The target was a DUF4440 domain-containing protein with this sequence: MKAKILGLFLLTMIVQSSYAQQPPTETIKTSTNKSPEQKEIINLSKQKWDWMADKNVDSLNVLFDDKCMFTHMGGTWGKTPELATIKSGGIWYKKAEVYSVSVNLFNNNNTAILLNDIDLVAVVGGREVTNPFMVTEVYIKENGKWKMAQLTFSHLMRSVKMKNHDSNNNTQ

Its binding site combined a helical face with neighbouring strands and glycine-rich loops. The starting binder was a nanobody (VHH): QVQLVETGGGLVQPGGSLRLSCTASGFIFELFVMTWYRQAPGKQRELVAVIILSDGETNYTDSVRGRFTISRDNTKNMVYLQMNSLKPEDTAVYYCNVVPFGSWGQGTQVTVSS

A model of the two together, with the target as the first chain:
Amino acid sequence: MKAKILGLFLLTMIVQSSYAQQPPTETIKTSTNKSPEQKEIINLSKQKWDWMADKNVDSLNVLFDDKCMFTHMGGTWGKTPELATIKSGGIWYKKAEVYSVSVNLFNNNNTAILLNDIDLVAVVGGREVTNPFMVTEVYIKENGKWKMAQLTFSHLMRSVKMKNHDSNNNTQ
Amino acid sequence: QVQLVETGGGLVQPGGSLRLSCTASGFIFELFVMTWYRQAPGKQRELVAVIILSDGETNYTDSVRGRFTISRDNTKNMVYLQMNSLKPEDTAVYYCNVVPFGSWGQGTQVTVSS
């Protein structure tokens, strides 16, 4: 596990953008002040991006709530079409480079809203594109287990930050 | 521009059958996932069936499993919904859609009444 200096990594992942009026949820706190629930959600989100890149629909099926919705620039759909699309590669979330993450807990720590600022390399209908997003992930705890209930991509106006990736991709 | 056109709806008796068709244009058909949805009066639009166009794998909502069959003909850019053993609760406007395109057409009306 690479997490022996976990606190240092968490501090470097707090990024404020020019249009973000994010509350400084972790700006005053060190990374060691994150609750166990916040750490668990951060890990689930990281695993989710890895599973999406690997097209691991079995693991995603366990993570995604049956009512989970997925909002993209081109549309909104539910869990079954999303898993089918990942499996087939109709949308391949090839790589998410995460620059910052924040987690807010609600409802007696049974609801979590995670925001991650990412550059996403995706293959959509066989075409590779790279876009900057703020991604909202909503998690709910059901029967002691966290399930993701919403994934929403909000396209950012910033340029792609990903190193050694000078894409001519349309940010649309 | 992606276009999806639904046809084949109509009035049918309970226990009857209908076959819906979805004609697709404006994209490389085989790369995507096609869906059928339906919306009954006063209800939210609901998923009915899903097909992965590349390998033909399907999935269905529980209320139609065993009665409805989604299929495709990639050479004609068509997806079908065969609806057997129709019930009055199947009455709805039926829509096809393709992931990731979110536009909805007019759909095709299916009415099952005694």

Residues are numbered sequentially along each chain, not by an antibody scheme. All structures and changes in binding came from computational prediction, and none was measured in the laboratory.

In the starting model, binder residues from CDR1, CDR2 and the framework lay against the target helix at T80, P81, A84, T85, K87 and S88. CDR3 reached target T85, the strand residues W77 and I91, and the backbone of G74, while CDR1 also met the target loop at G125. Each trial modified the best design so far, called the incumbent, and was compared with it.

Trial 1 made the substitution I52→S in CDR2, where the isoleucine rested against target A84, K87 and S88. The change was expected to reduce affinity sharply and was dropped. The variant could not be placed reliably on the target. Serine is short and polar, and probably could not replace the nonpolar surface that isoleucine presented to the helix.

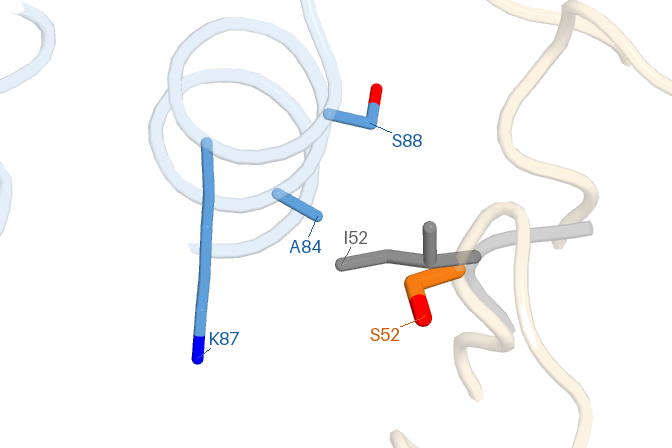
I52→S is overlaid on the earlier pose near target A84, K87 and S88, with the old side chain gray, the new one orange and target residues blue. Throughout, dashed lines are the polar contacts of just the one model drawn; the discussion ignores those that don't recur across predictions.

Trial 2 combined F32→T + E57→Q + P100→V. F32 in CDR1 had touched target G125, E57 in CDR2 had formed a salt bridge with target K87, and P100 in CDR3 had lain against target W77 and I91. A large reduction in affinity was predicted, so the starting design stayed. No dependable binding pose emerged. Loss of the charge pair was a plausible cause, although it could not be separated from the other substitutions.

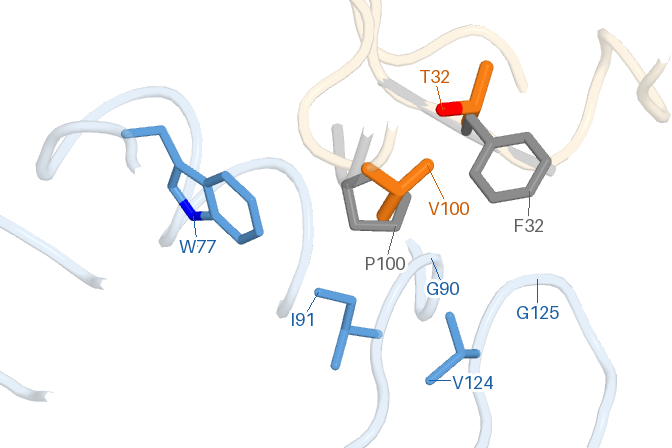
P100→V and F32→T are overlaid on the earlier pose beside target W77, G90, I91, V124 and G125.

In trial 3, S54→K altered a CDR2 residue that had no persistent contact with the target. This substitution was expected to enhance affinity, and the variant became the incumbent. The lysine formed no lasting contact either, so the contacts did not explain the gain.

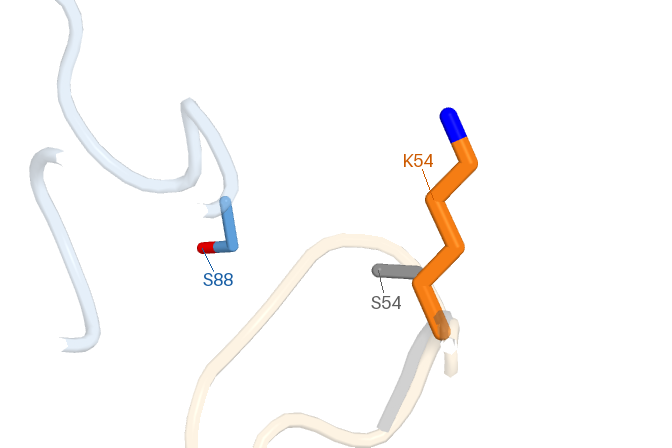
S54→K is shown with target S88.

Trial 4 tested E57→K, reversing the charge of the CDR2 residue that lay against target K87 and formed a salt bridge with it. Predicted affinity fell steeply, and the glutamate was retained. The variant had no reliable pose. A lysine here would replace an attraction with likely repulsion between positive charges, and the result suggested that E57→Q had also contributed to the loss in trial 2.

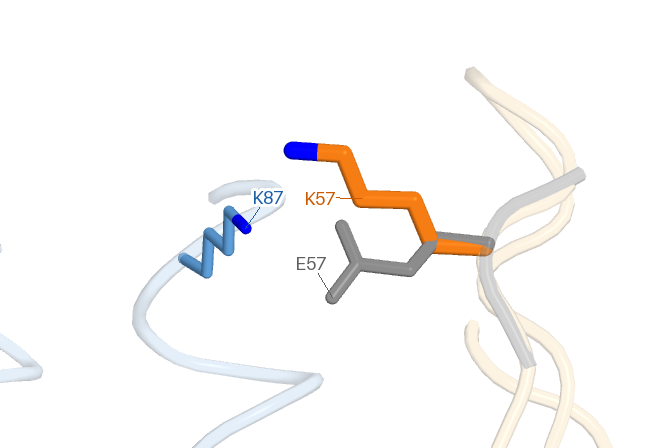
E57→K is superimposed on the earlier pose next to target K87.

Trial 5 introduced N59→F at a CDR2 position in contact with target T80. The phenylalanine was expected to enhance affinity and was carried forward alongside K54. It still met target T80, while binder framework residue L47 lost its contact with that threonine. The aromatic ring may have covered the threonine's methyl group more effectively than the small, polar amide had.

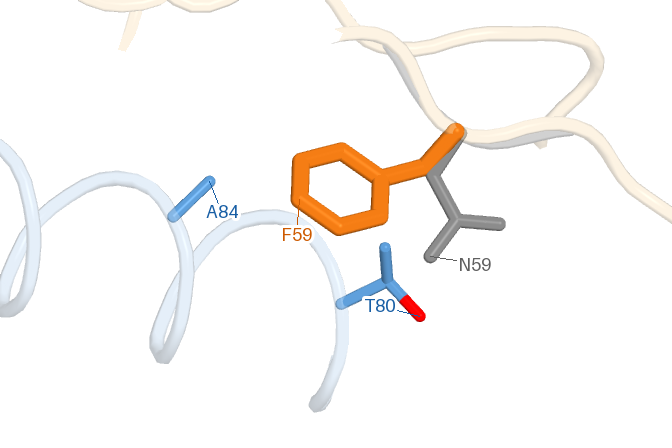
N59→F is shown with target T80 and A84.

Trial 6 paired F32→L + P100→S, replacing the CDR1 ring that touched target G125 and the CDR3 proline that met target W77 and I91. Together they were expected to reduce affinity greatly, and neither was kept. L32 had no stable partner, S100 reached only target I91, and binder T35 lost contact with target P81. Exchanging a rigid, nonpolar proline for serine may have loosened CDR3 over this hydrophobic patch, but the trial did not isolate that effect.

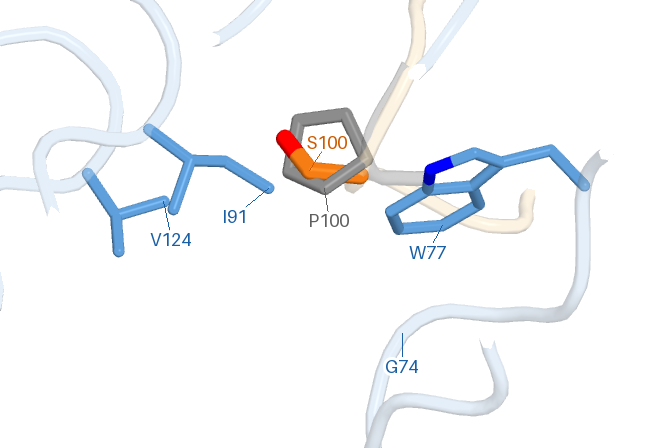
P100→S appears with target G74, W77, I91 and V124.

Trial 7 made V33→F + F101→L. V33 in CDR1 sat against target A84 and T85, whereas F101 in CDR3 only grazed target G74. The prediction was for much lower affinity, leaving the incumbent in place. The complex could not be modelled with confidence. A phenyl ring may have been too large for the space that valine occupied against the helix, though a contribution from F101→L could not be excluded.

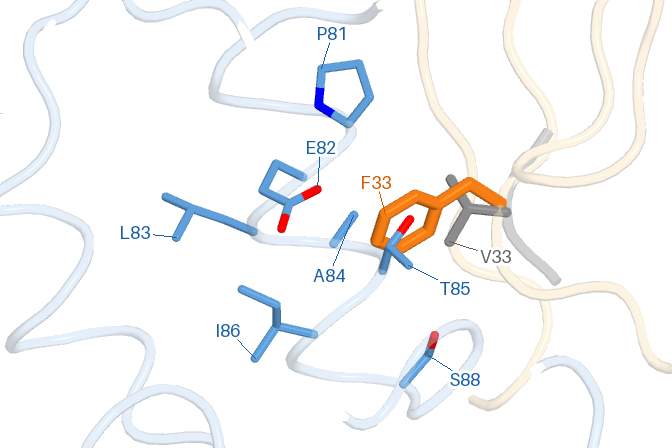
V33→F is overlaid on the earlier pose along the target helix, including P81, A84, T85 and S88.

In trial 8, L31→M changed a CDR1 residue lying against target G125. Affinity was expected to remain essentially unchanged, and the substitution was not adopted. Methionine met the same glycine, suggesting that these similarly sized nonpolar side chains were interchangeable in this setting.

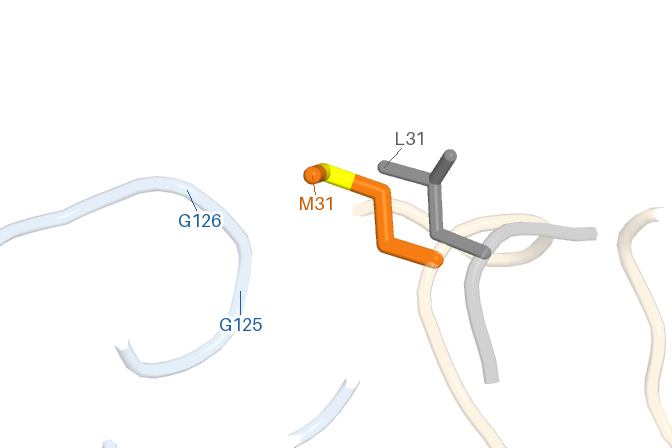
L31→M is shown beside target G125 and G126.

Trial 9 combined L31→E + P100→M + F101→N. L31 had touched target G125, P100 had rested on target W77 and I91, and F101 had brushed target G74. The set was expected to reduce affinity and was discarded. Each new residue kept its predecessor's partners, and binder L47 regained target T80, so the contacts offered no clear explanation. Greater polarity at positions 31 and 101, or loss of proline's rigidity, might have been responsible.

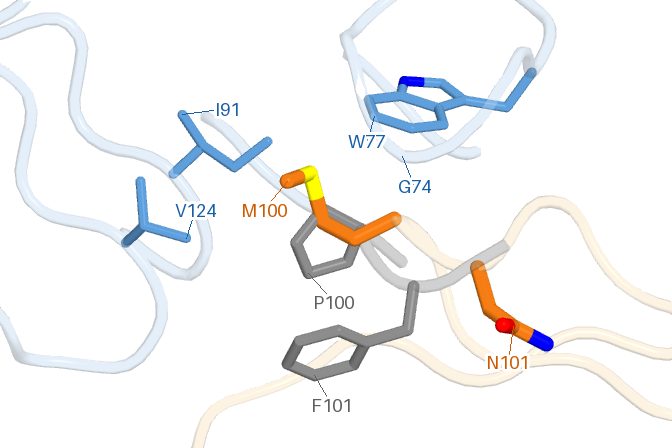
P100→M and F101→N are shown with target G74, W77, I91 and V124.

Trial 10 tested K54→G, removing a CDR2 side chain that had no regular partner on the target. Affinity was predicted to drop substantially, and the incumbent kept its lysine. No trustworthy pose was obtained, and there was no lost lysine contact to account for the result. Any effect of glycine on the loop's flexibility or shape would be indirect and could depend on the surrounding sequence.

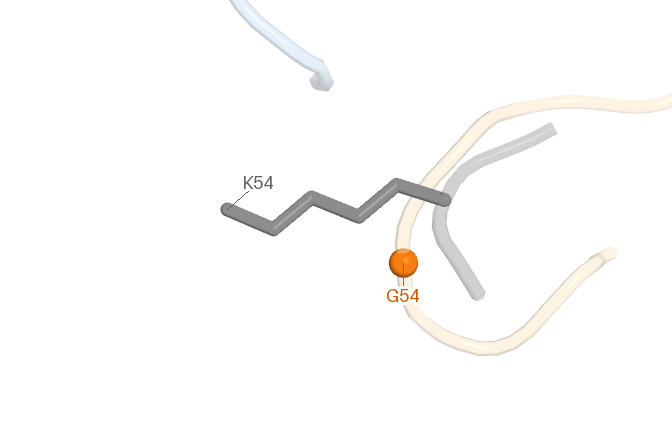
K54→G is overlaid on the earlier pose, with no target residue near enough to be drawn.

Trial 11 made I52→L in CDR2, where the incumbent's isoleucine contacted target A84 and S88. This exchange of isomers was expected to reduce affinity severely and was rejected. Leucine kept target A84 but lost S88. CDR1 contacts also shifted: binder F29 met target G125 and G126, while binder L31 left G125 and made a backbone hydrogen bond to target S88. Taken with trial 1, the result suggested that position 52 needed the β-branched shape of isoleucine as well as its hydrophobicity.

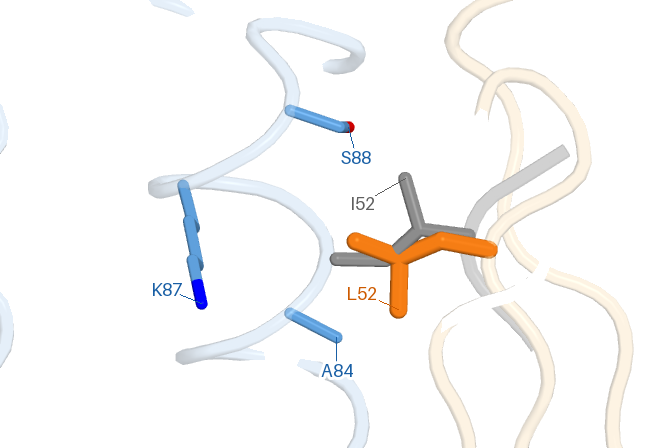
I52→L is shown against target A84, K87 and S88.

In trial 12, V99→I lengthened a CDR3 side chain that touched target W77 and T85. Little change in affinity was expected, so the incumbent stood. Isoleucine kept those partners and added target P81, and binder P100 gained target V124. The site apparently had room for the extra carbon, but the added contacts brought no evident benefit.

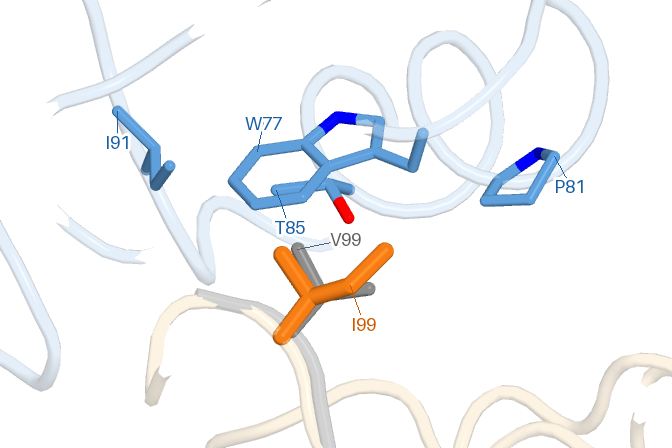
V99→I is shown with target W77, P81, T85 and I91, with the old binder overlaid on the new pose.

Trial 13 combined F29→Y + K54→A + V99→I. Neither F29 in CDR1 nor K54 in CDR2 had a sustained target contact, while V99 lay against target W77 and T85. The combination was expected to enhance affinity, and all three substitutions entered the incumbent. Y29 rested on target G125 and G126, I99 again added target P81, and A54 had no consistent partner. Binder L31 moved from target G125 to S88 and G89, forming a backbone hydrogen bond to S88, and binder G102 lost its backbone hydrogen bond with target G74. Because V99→I alone had been neutral, the rearranged CDR1 was a plausible source of the gain, but no single substitution could be credited.

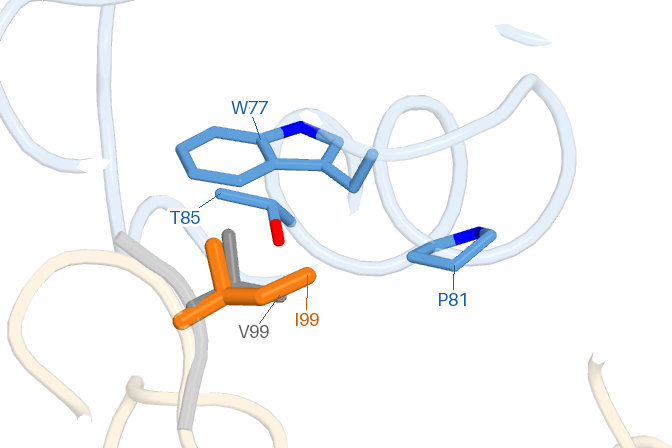
V99→I appears with target W77, P81 and T85.

Trial 14 introduced I99→Y at the CDR3 position now touching target W77, P81 and T85. A large loss of affinity was predicted, and isoleucine stayed. Tyrosine retained target W77 and P81 but not T85, and binder F32 lost a contact with target G90. A space between strand and helix that accepted valine or isoleucine probably fitted a long aromatic side chain poorly.

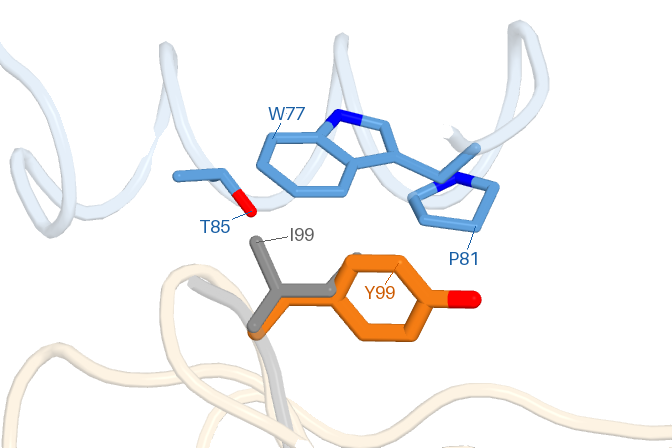
I99→Y is shown among target W77, P81 and T85.

Trial 15 tested F32→Q in CDR1, where the ring lay against target G90 and G125. The substitution was expected to leave affinity about the same and was not carried forward. Glutamine made no persistent contact. Binder Y29 gained a hydrogen bond to the backbone of target G90 but lost G126, and binder L31 no longer packed against target S88. The ring thus seemed dispensable in this design, perhaps because the new hydrogen bond compensated, which cautioned against blaming position 32 for trials 2 and 6.

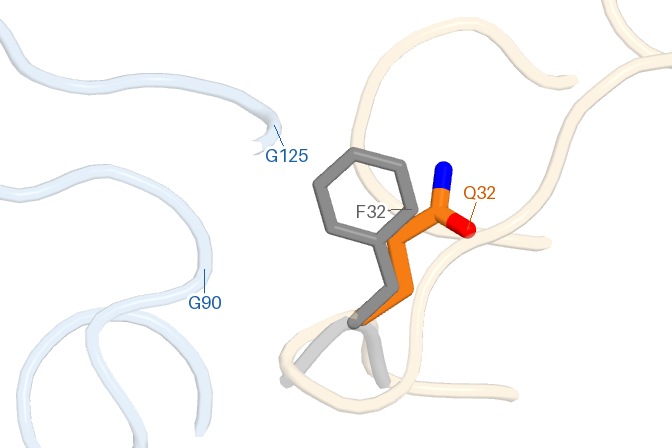
F32→Q is shown near target G90 and G125.

Trial 16 paired L31→M + A54→G. L31 in CDR1 had contacted target S88 and G89, with a backbone hydrogen bond to S88, whereas A54 in CDR2 had no stable partner. The pair was expected to enhance affinity and was adopted. M31 kept that hydrogen bond, lay against target G89, G90 and G125, and formed a backbone-to-backbone hydrogen bond with G90. G54 made no lasting contact. Binder P100 gained target G90 and V124, while binder Y29 lost target G125 and G126 and binder F32 lost target G90. A closer fit of CDR1 to the glycine-rich loops may have produced the gain. Methionine at 31 had earlier been neutral and glycine at 54 strongly unfavorable, so their effects apparently depended on each other or on the intervening substitutions.

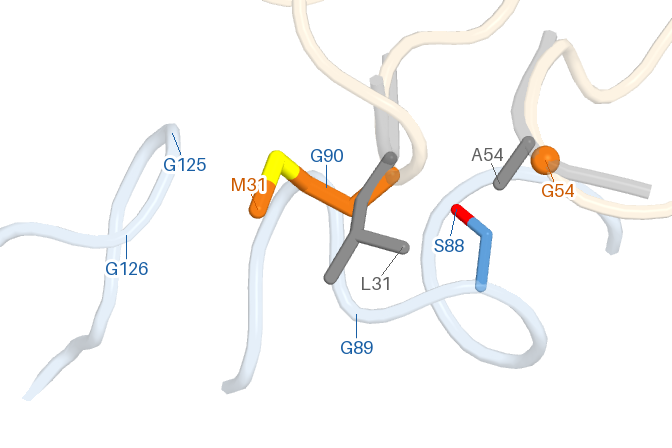
L31→M and A54→G are shown with target S88, G89, G90, G125 and G126.

The design from trial 16 was the best overall, differing from the start by F29→Y + L31→M + S54→G + N59→F + V99→I. Its interface was modelled with confidence, and together these substitutions were expected to enhance affinity greatly. Its sequence was: QVQLVETGGGLVQPGGSLRLSCTASGFIYEMFVMTWYRQAPGKQRELVAVIILGDGETFYTDSVRGRFTISRDNTKNMVYLQMNSLKPEDTAVYYCNVIPFGSWGQGTQVTVSS

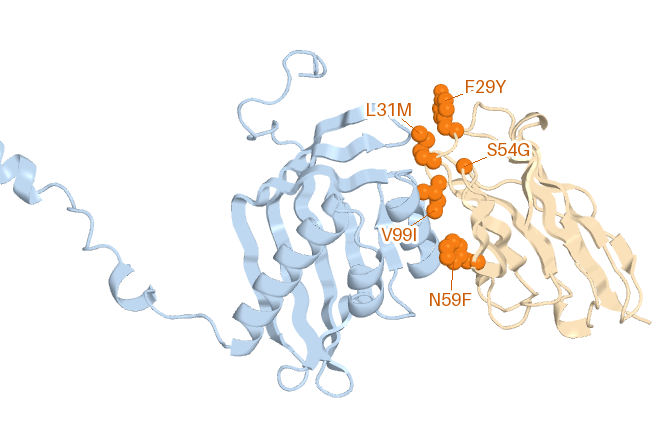
The final complex is shown with the target pale blue, the binder pale orange and the side chains that differ from the start as orange spheres.

The predictions favored a binder that covered the target helix with closely fitted nonpolar side chains and offered an acidic partner to its lysine. The clearest preferences were for isoleucine at binder position 52 against target A84 and S88, glutamate at 57 opposite target K87, phenylalanine at 59 over target T80, and valine or isoleucine at 99 beside target W77 and T85. Valine at 33 and proline at 100 also appeared worth keeping, although they were changed only in combinations. Binder T35 and L47 completed the helix contacts and were never varied.

At the target's glycine-rich loops, the favored arrangement had methionine at binder position 31, with backbone hydrogen bonds to target S88 and G90, while binder P100 and F101 covered target V124. Position 32 tolerated glutamine, and the merits of substitutions at 29, 31 and 54 were best judged in combination. The predictions argued against serine or leucine at 52, a positive charge at 57 and a bulky aromatic at 99, and less certainly against an aromatic at 33 or the loss of proline at 100.